Biochemist: The target is Prophage PssSM-02: MSTYPYIATITVSTENFGGDVEATENPGIRVGLEAVTETLKKVHFVNTLAAPDGATHICVTLDNGLSYYGPIVNGHAELEGGWIAFECDMLTPQELGL

The starting minibinder is: NLVRRMRRAIRFFIHQLRQRLERDPGATEEEVREAAAWAEALERIEDEEGLLELAEKVFRLRRKVRERARRQ

A model of the two together, with the target as the first chain:
């Protein structure tokens, strides 16, 4: 049984050199956030997510404003939900949420 | 490389903030100009200390915009 205690905005984006970013926001997603290691996180979500073609990065923003951002390592998605594993690209996501 | 990772993250958050400002009826011209200027300045910053200074400004405005939206 999976537990999804948070509501988050999941934003999936491309990596662009020189400053251009393509990003797709998915607001109001029920999620569970798992710290697999100190630097590897997994977000479990219900339903489906929209993403740009060639997505490389994810940001999970909780409703308190804290954000976790980094490159996607792997993922799995079905109609009822899925998960995305990502490295936390910032050392302290809470510092980014100052 | 820490500097590269910080720059990429800050670039994403500035992009997100600018999109939010475009959609926020409470956004001021100064807020829009500041965020645009930060996007430009980001690419000229070469060290961790400068990136942190910019990040603080970006996240301060992000918090303000978020709080404004919640009051709506």
């Amino acid at each position: 049984m999976s537990t999804y205690p948070y509501i988050a905005t999941i934003t999936v984006s491309t990596e662009n050199f020189g400053g251009d970013v393509e990003a797709t926001e998915n607001p109001g997603i029920r999620v569970g956030l798992e710290a697999v290691t100190e630097t590897l996180k997994k977000v479990h979500f219900v339903n489906t997510l929209a993403a740009p073609d060639g997505a490389t990065h994810i940001c999970v923003t909780l409703d308190n404003g804290l954000s976790y951002y980094g490159p996607i390592v792997n993922g799995h998605a079905e109609l009822e939900g899925g998960w995305i594993a990502f490295e936390c690209d910032m050392l302290t996501p809470q510092e980014l949420g100052l | 490389n820490l500097v590269r990772r910080m720059r990429r993250a800050i670039r994403f958050f500035i992009h997100q903030l600018r999109q939010r400002l475009e959609r926020d009826p409470g956004a001021t011209e100064e807020e829009v100009r500041e965020a645009a200027a930060w996007a430009e300045a980001l690419e000229r910053i070469e060290d961790e200390e400068g990136l942190l200074e910019l990040a603080e400004k970006v996240f301060r405005l992000r918090r303000k915009v978020r709080e404004r939206a919640r009051r709506q």

Structural biologist: Every structure and outcome here comes from prediction, with no binding measured.

Biochemist: The binder's F12 lies against target T11, C59 and Y69, and F13 against C59, S67 and Y69. Would F12L/F13L help or hurt?

Structural biologist: Hurt, in the prediction. No reliable pose emerges, perhaps because leucines cover less of the target's strands than aromatic rings. The starting design remains the reference, our best so far.

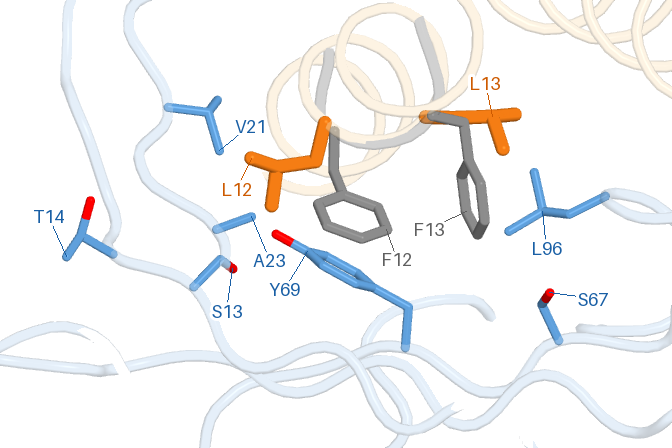
F12L/F13L overlaid on the reference pose near target S13, S67 and Y69, with old side chains gray, new ones orange and target residues blue. Here and below, any dashes link polar atoms that lie close in one sampled model; only those that persist from model to model count as bonds in the text.

Biochemist: Binder R5 rests on target D89, while E56 grazes target L98. What happens to binding in the R5N/E56V variant?

Structural biologist: It likely goes down, and the binder's placement becomes uncertain. Losing the positive charge beside D89 may matter, though either edit could be responsible.

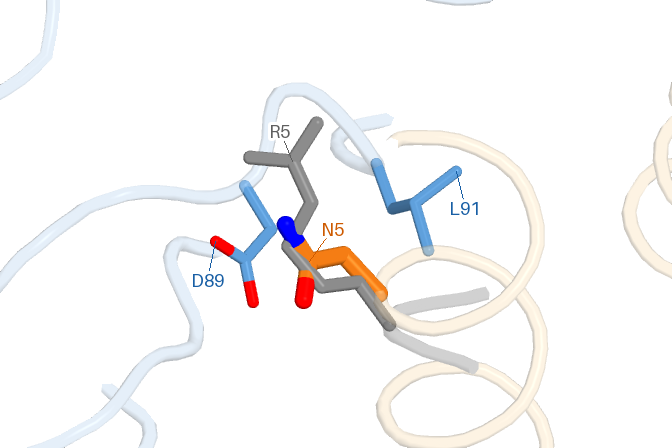
R5N near target D89 and L91.

Biochemist: Binder R20 forms a salt bridge with target E25. Should I expect F13R/R20L, which also replaces the ring at 13, to boost binding?

Structural biologist: No, expect a decline, with no dependable pose. Both ring packing and a charge pair are given up, so the cause is ambiguous.

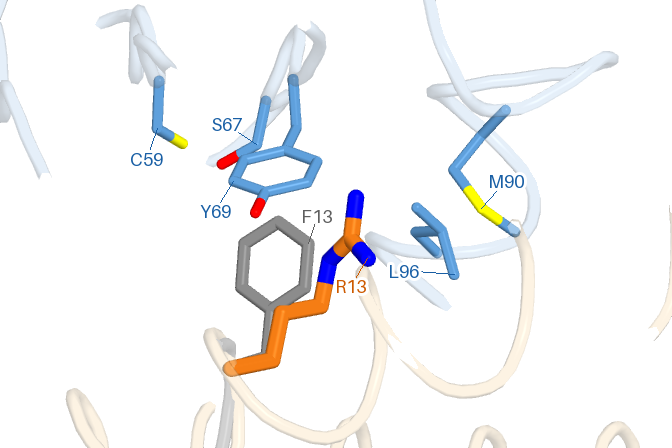
F13R overlaid on the reference pose near target C59, S67 and Y69.

Biochemist: So if I introduce only F13R at that C59, S67 and Y69 patch, does binding go down?

Structural biologist: Yes, it is predicted to drop. This edit alone unsettles the pose, presumably because a flexible, charged side chain suits that patch poorly.

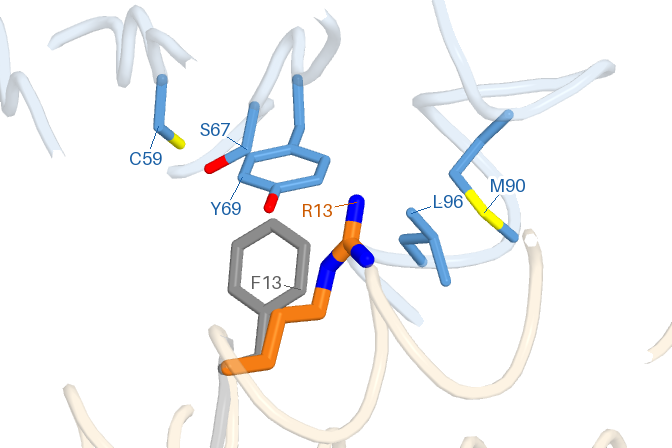
F13R alone, overlaid near target C59, S67 and Y69.

Biochemist: Binder R8 touches target H57 and pairs with E15, and R5 meets D89. Would R5G/R8K help or hurt?

Structural biologist: Hurt, by prediction, leaving the docking unclear. Glycine may loosen the first helix, and lysine offers fewer hydrogen bonds than arginine.

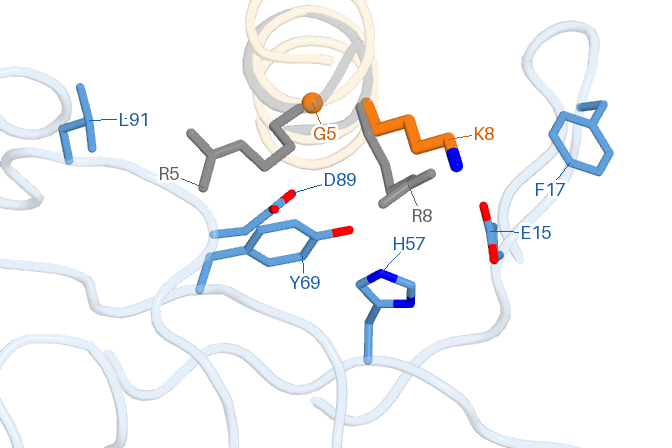
R5G/R8K overlaid near target E15, H57 and D89.

Biochemist: Binder Q16 only brushes target T11 and E25. What happens with Q16M?

Structural biologist: Binding likely goes up sharply. Methionine settles against both residues, although binder R66 leaves target N64. A nonpolar side chain probably fits better against threonine's methyl group and glutamate's carbon stem. This becomes the reference.

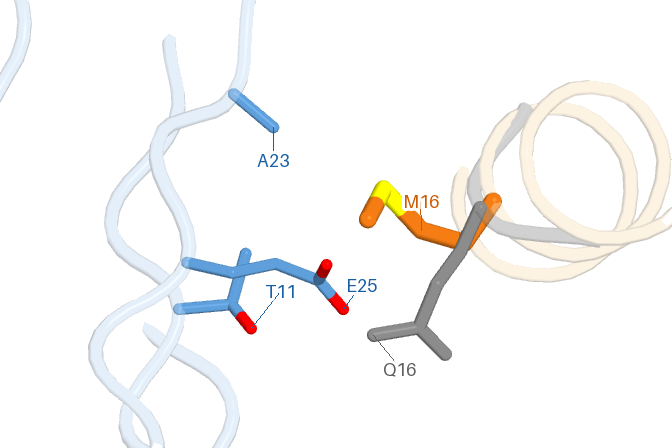
Q16M near target T11, A23 and E25.

Biochemist: Besides M16's packing, binder H15 touches target V21, R62 hydrogen-bonds to T61, S67 and the G65 backbone, and K64 has no stable partner. Should I expect a boost from H15A/M16K/R62A/K64R?

Structural biologist: No, expect a steep decline and no trustworthy pose. Three contacting side chains change together, so none can be singled out.

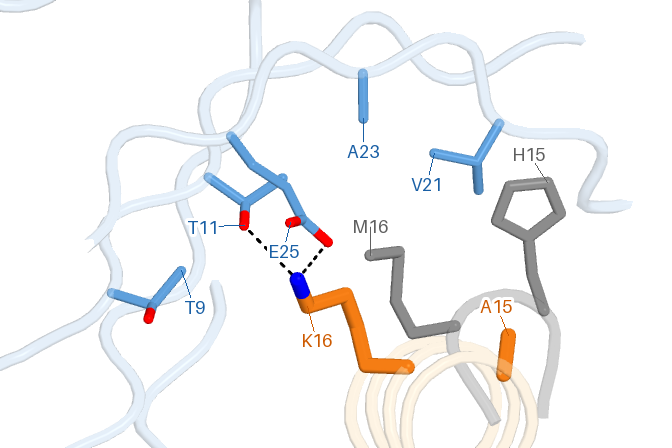
H15A/M16K near target T11, V21 and E25.

Biochemist: So if I introduce F13Y, keeping a ring against target C59, S67 and Y69, does binding go down?

Structural biologist: Yes, predicted binding drops heavily, and the pose is unresolved. The added hydroxyl may lack room or a hydrogen-bond partner.

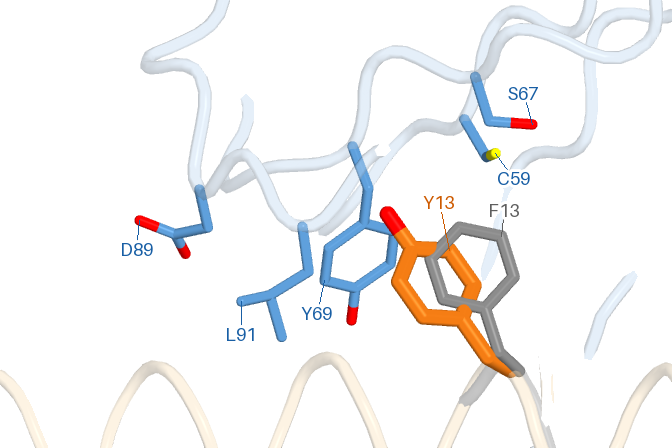
F13Y overlaid near target C59, S67 and Y69.

Biochemist: Binder I10 contacts target L91, and R62 bonds to T61, G65 and S67. Would I10L/R62K help or hurt?

Structural biologist: Hurt, according to the model. L10 hardly reaches L91, and K62 keeps only the S67 bond, though R66 regains target N64. Lysine probably cannot bridge partners as arginine does, but both edits may contribute.

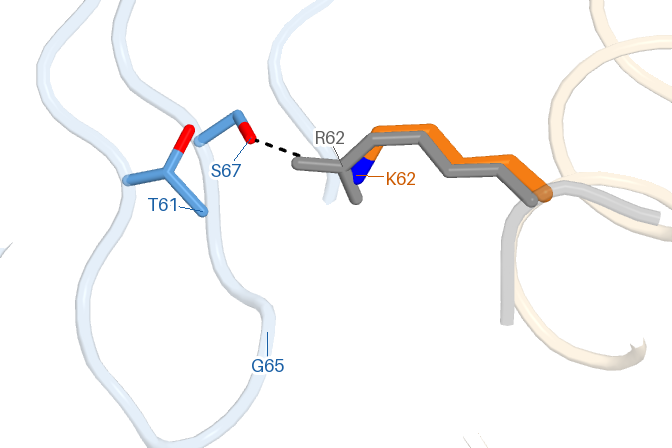
R62K near target T61, G65 and S67.

Biochemist: On the third helix, binder L52 skims target L91 and L96, and E56 leans on L98. What happens with L52E/E56R?

Structural biologist: Binding likely goes up. Neither new residue holds a steady contact, while binder F59 picks up target M90. Those contacts don't clearly explain the gain, but this is the new reference.

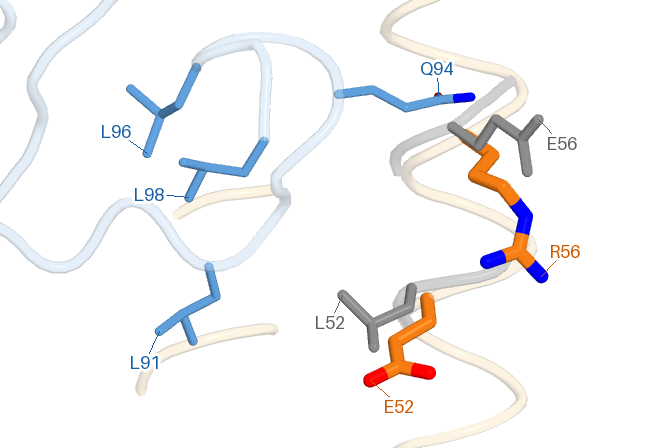
L52E/E56R near target L91, L96 and L98.

Biochemist: Binder F59 now sits on target M90 and T92, F12 and F13 cover the strands, and R44 has no regular contact. Should I expect F12R/F13L/R44E/F59H to boost binding?

Structural biologist: No, expect a large decline, without a credible pose. Replacing three phenylalanines plausibly removes much of the nonpolar contact surface.

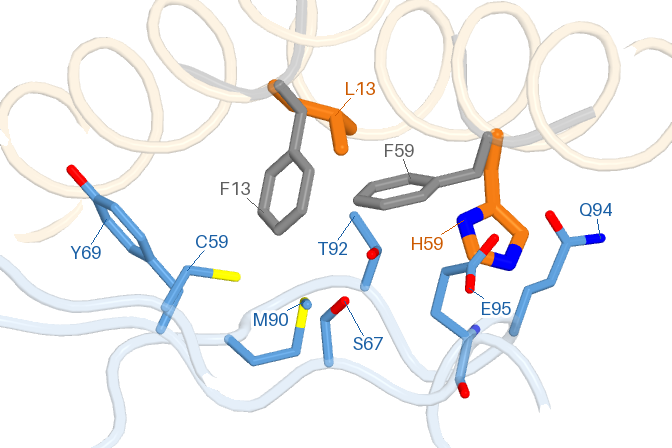
F13L/F59H overlaid near target C59, Y69, M90 and T92.

Biochemist: So if I introduce just F59L, at target M90 and T92, does binding go down?

Structural biologist: Yes, it drops in the model. Leucine contacts L96 instead, and probably spans less of the target's C-terminal region than the ring.

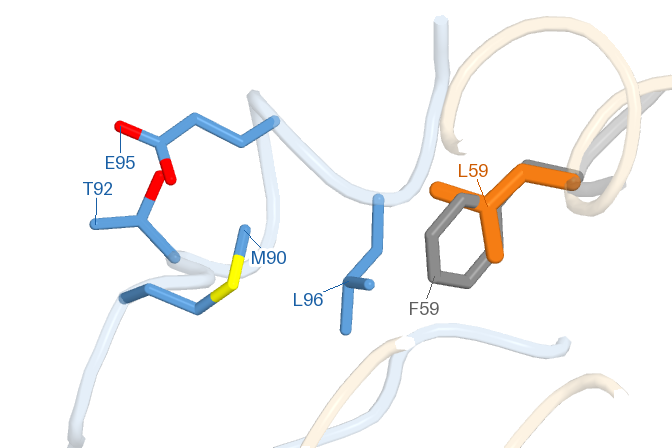
F59L near target M90, T92 and L96.

Biochemist: Binder V3, I10 and Q19 lack steady contacts here, while M16 lies on target T11 and E25. Would V3I/I10V/M16L/Q19R help or hurt?

Structural biologist: Help, the prediction says. L16 keeps that packing, I3 and V10 stay clear, and R19 adds a salt bridge to target E25 and a hydrogen bond to the A23 backbone. Binder R8 gains a bond to target T56, R11 leaves target G19, and F59 shifts to P93 and L98. R19 is a plausible contributor, though never tested alone. All four edits enter the reference.

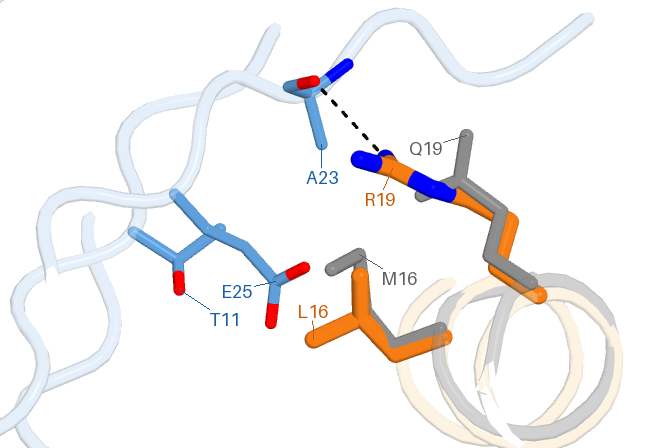
M16L/Q19R near target T11, A23 and E25.

Biochemist: With binder L16 on target T11 and E25, and F59 on P93 and L98, what happens in L16I/F59L?

Structural biologist: Binding likely falls a long way. I16 loses T11, and L59 only grazes its neighbors. Binder R20 pairs with E25, but R8 loses target T56 and R11 loses E15. Isoleucine's branching near the backbone may fit badly, though F59L was already unfavorable alone.

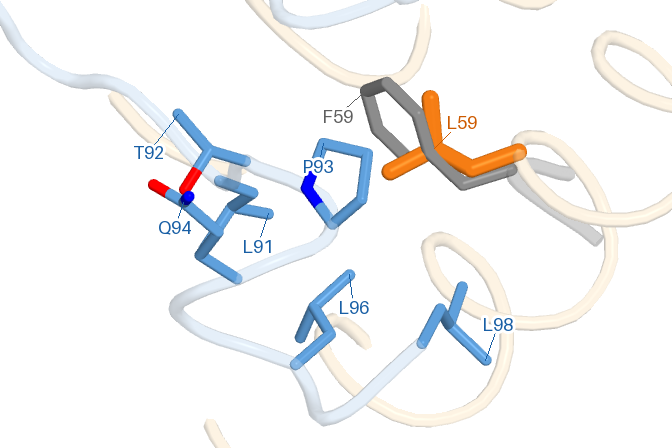
F59L near target P93, L96 and L98.

Biochemist: Binder R8 touches target E15 and H57 and hydrogen-bonds to T56. Should I expect a boost from R8N?

Structural biologist: No, expect a major decline, with the binder's position in doubt. Asparagine is probably too short for those partners, and offers acidic E15 no charge.

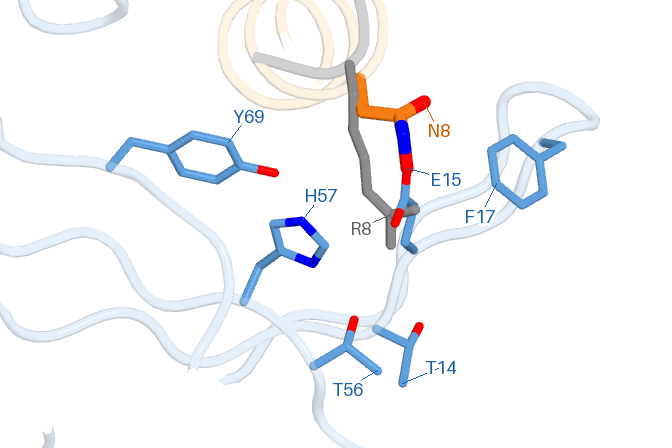
R8N near target E15, T56 and H57.

Biochemist: Binder F12 covers target T11, S13, C59 and Y69, R19 holds A23 and E25, F59 meets P93 and L98, and R23 has no lasting contact. If I introduce F12R/R19E/R23E/F59Q, does binding go down?

Structural biologist: Yes, predicted binding plunges, and no clear pose remains. Two rings disappear and E19 could repel target E25, but their shares can't be separated.

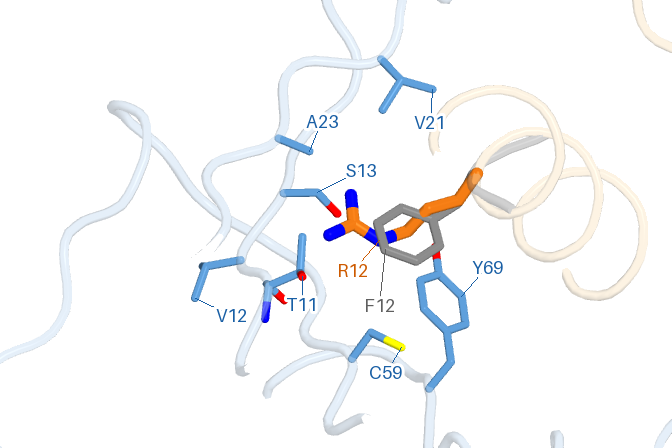
F12R overlaid near target T11, S13, C59 and Y69.

Biochemist: Binder R5 now forms a salt bridge with target D89. Would R5Q help or hurt?

Structural biologist: Hurt badly, in the model, with no settled pose. Neutral glutamine cannot form that bridge, which suggests the charge matters.

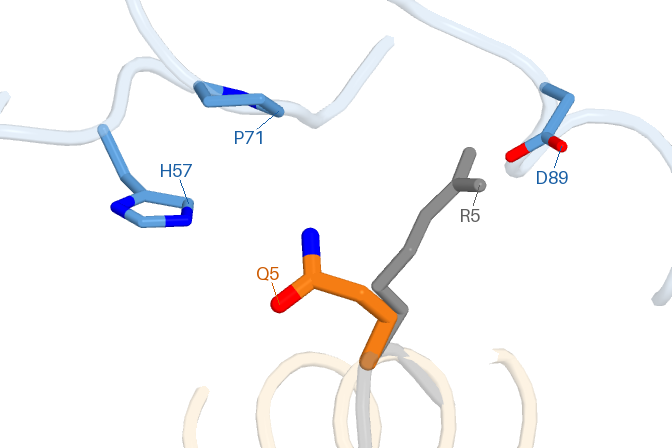
R5Q overlaid near target H57 and D89.

Biochemist: What happens with F59Q alone, at target P93 and L98?

Structural biologist: Binding likely goes down steeply, and the docking is uncertain. A polar amide presumably makes a poor partner for proline and leucine.

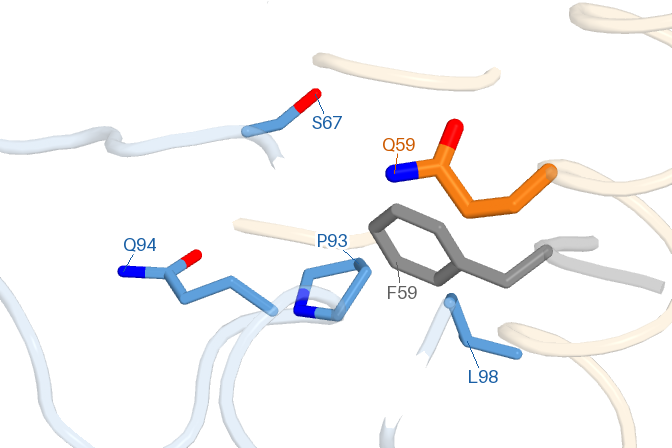
F59Q near target P93 and L98.

Biochemist: Binder F12 covers the strands, H15 touches target V21, R63 bonds to the L98 backbone, and R66 bonds to the D63 backbone and rests on G65. Should I expect F12V/H15T/R63M/R66D to boost binding?

Structural biologist: No, expect a severe decline and no convincing pose. Smaller side chains at 12 and 15 may leave gaps, and both arginines' hydrogen-bond donors are gone, so the blame is unclear.

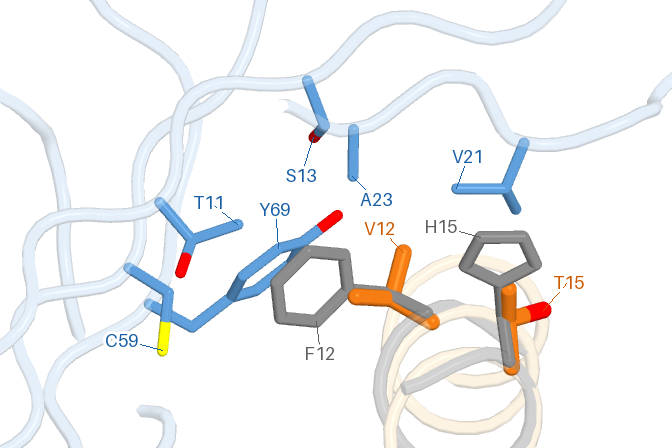
F12V/H15T overlaid near target T11, V21, C59 and Y69.

Biochemist: Which design comes out best overall?

Structural biologist: The one carrying V3I/I10V/Q16L/Q19R/L52E/E56R. It is predicted to bind far better than the start, with a confidently modelled interface in which R56 now touches target L98.

Its sequence is: NLIRRMRRAVRFFIHLLRRRLERDPGATEEEVREAAAWAEALERIEDEEGLEELARKVFRLRRKVRERARRQ

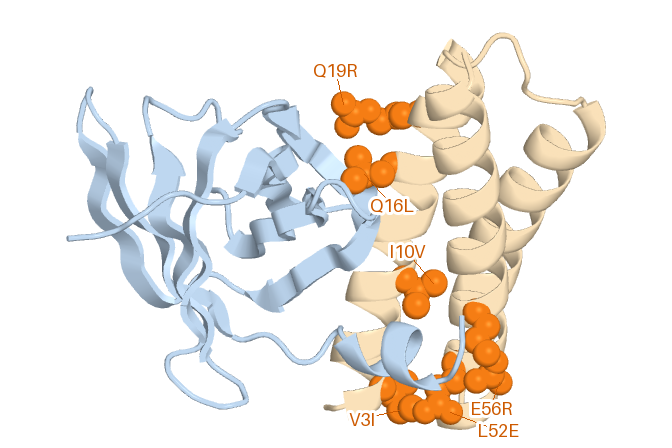
The final complex, with the target pale blue, the binder pale orange and side chains that differ from the start as orange spheres.

Biochemist: What does this target want from a binder?

Structural biologist: The predictions favor a nonpolar center on the first helix: F12 and F13 over target C59 and Y69, and methionine or leucine at 16 against T11 and E25. Around it they favor arginines at 5, 8 and 19, facing target D89, E15 and E25. On the third helix, they favor F59 against target P93 and L98, with R62, R63 and R66 supplying hydrogen bonds, largely to backbone.

Single edits give the firmest evidence, at binder positions 5, 8, 13, 16 and 59; the rest relies on contacts and combined edits. The predictions argue against neutral amides at 5 or 8, glutamine at 16, a charge or even a hydroxyl at 13, and a smaller or polar side chain at 59.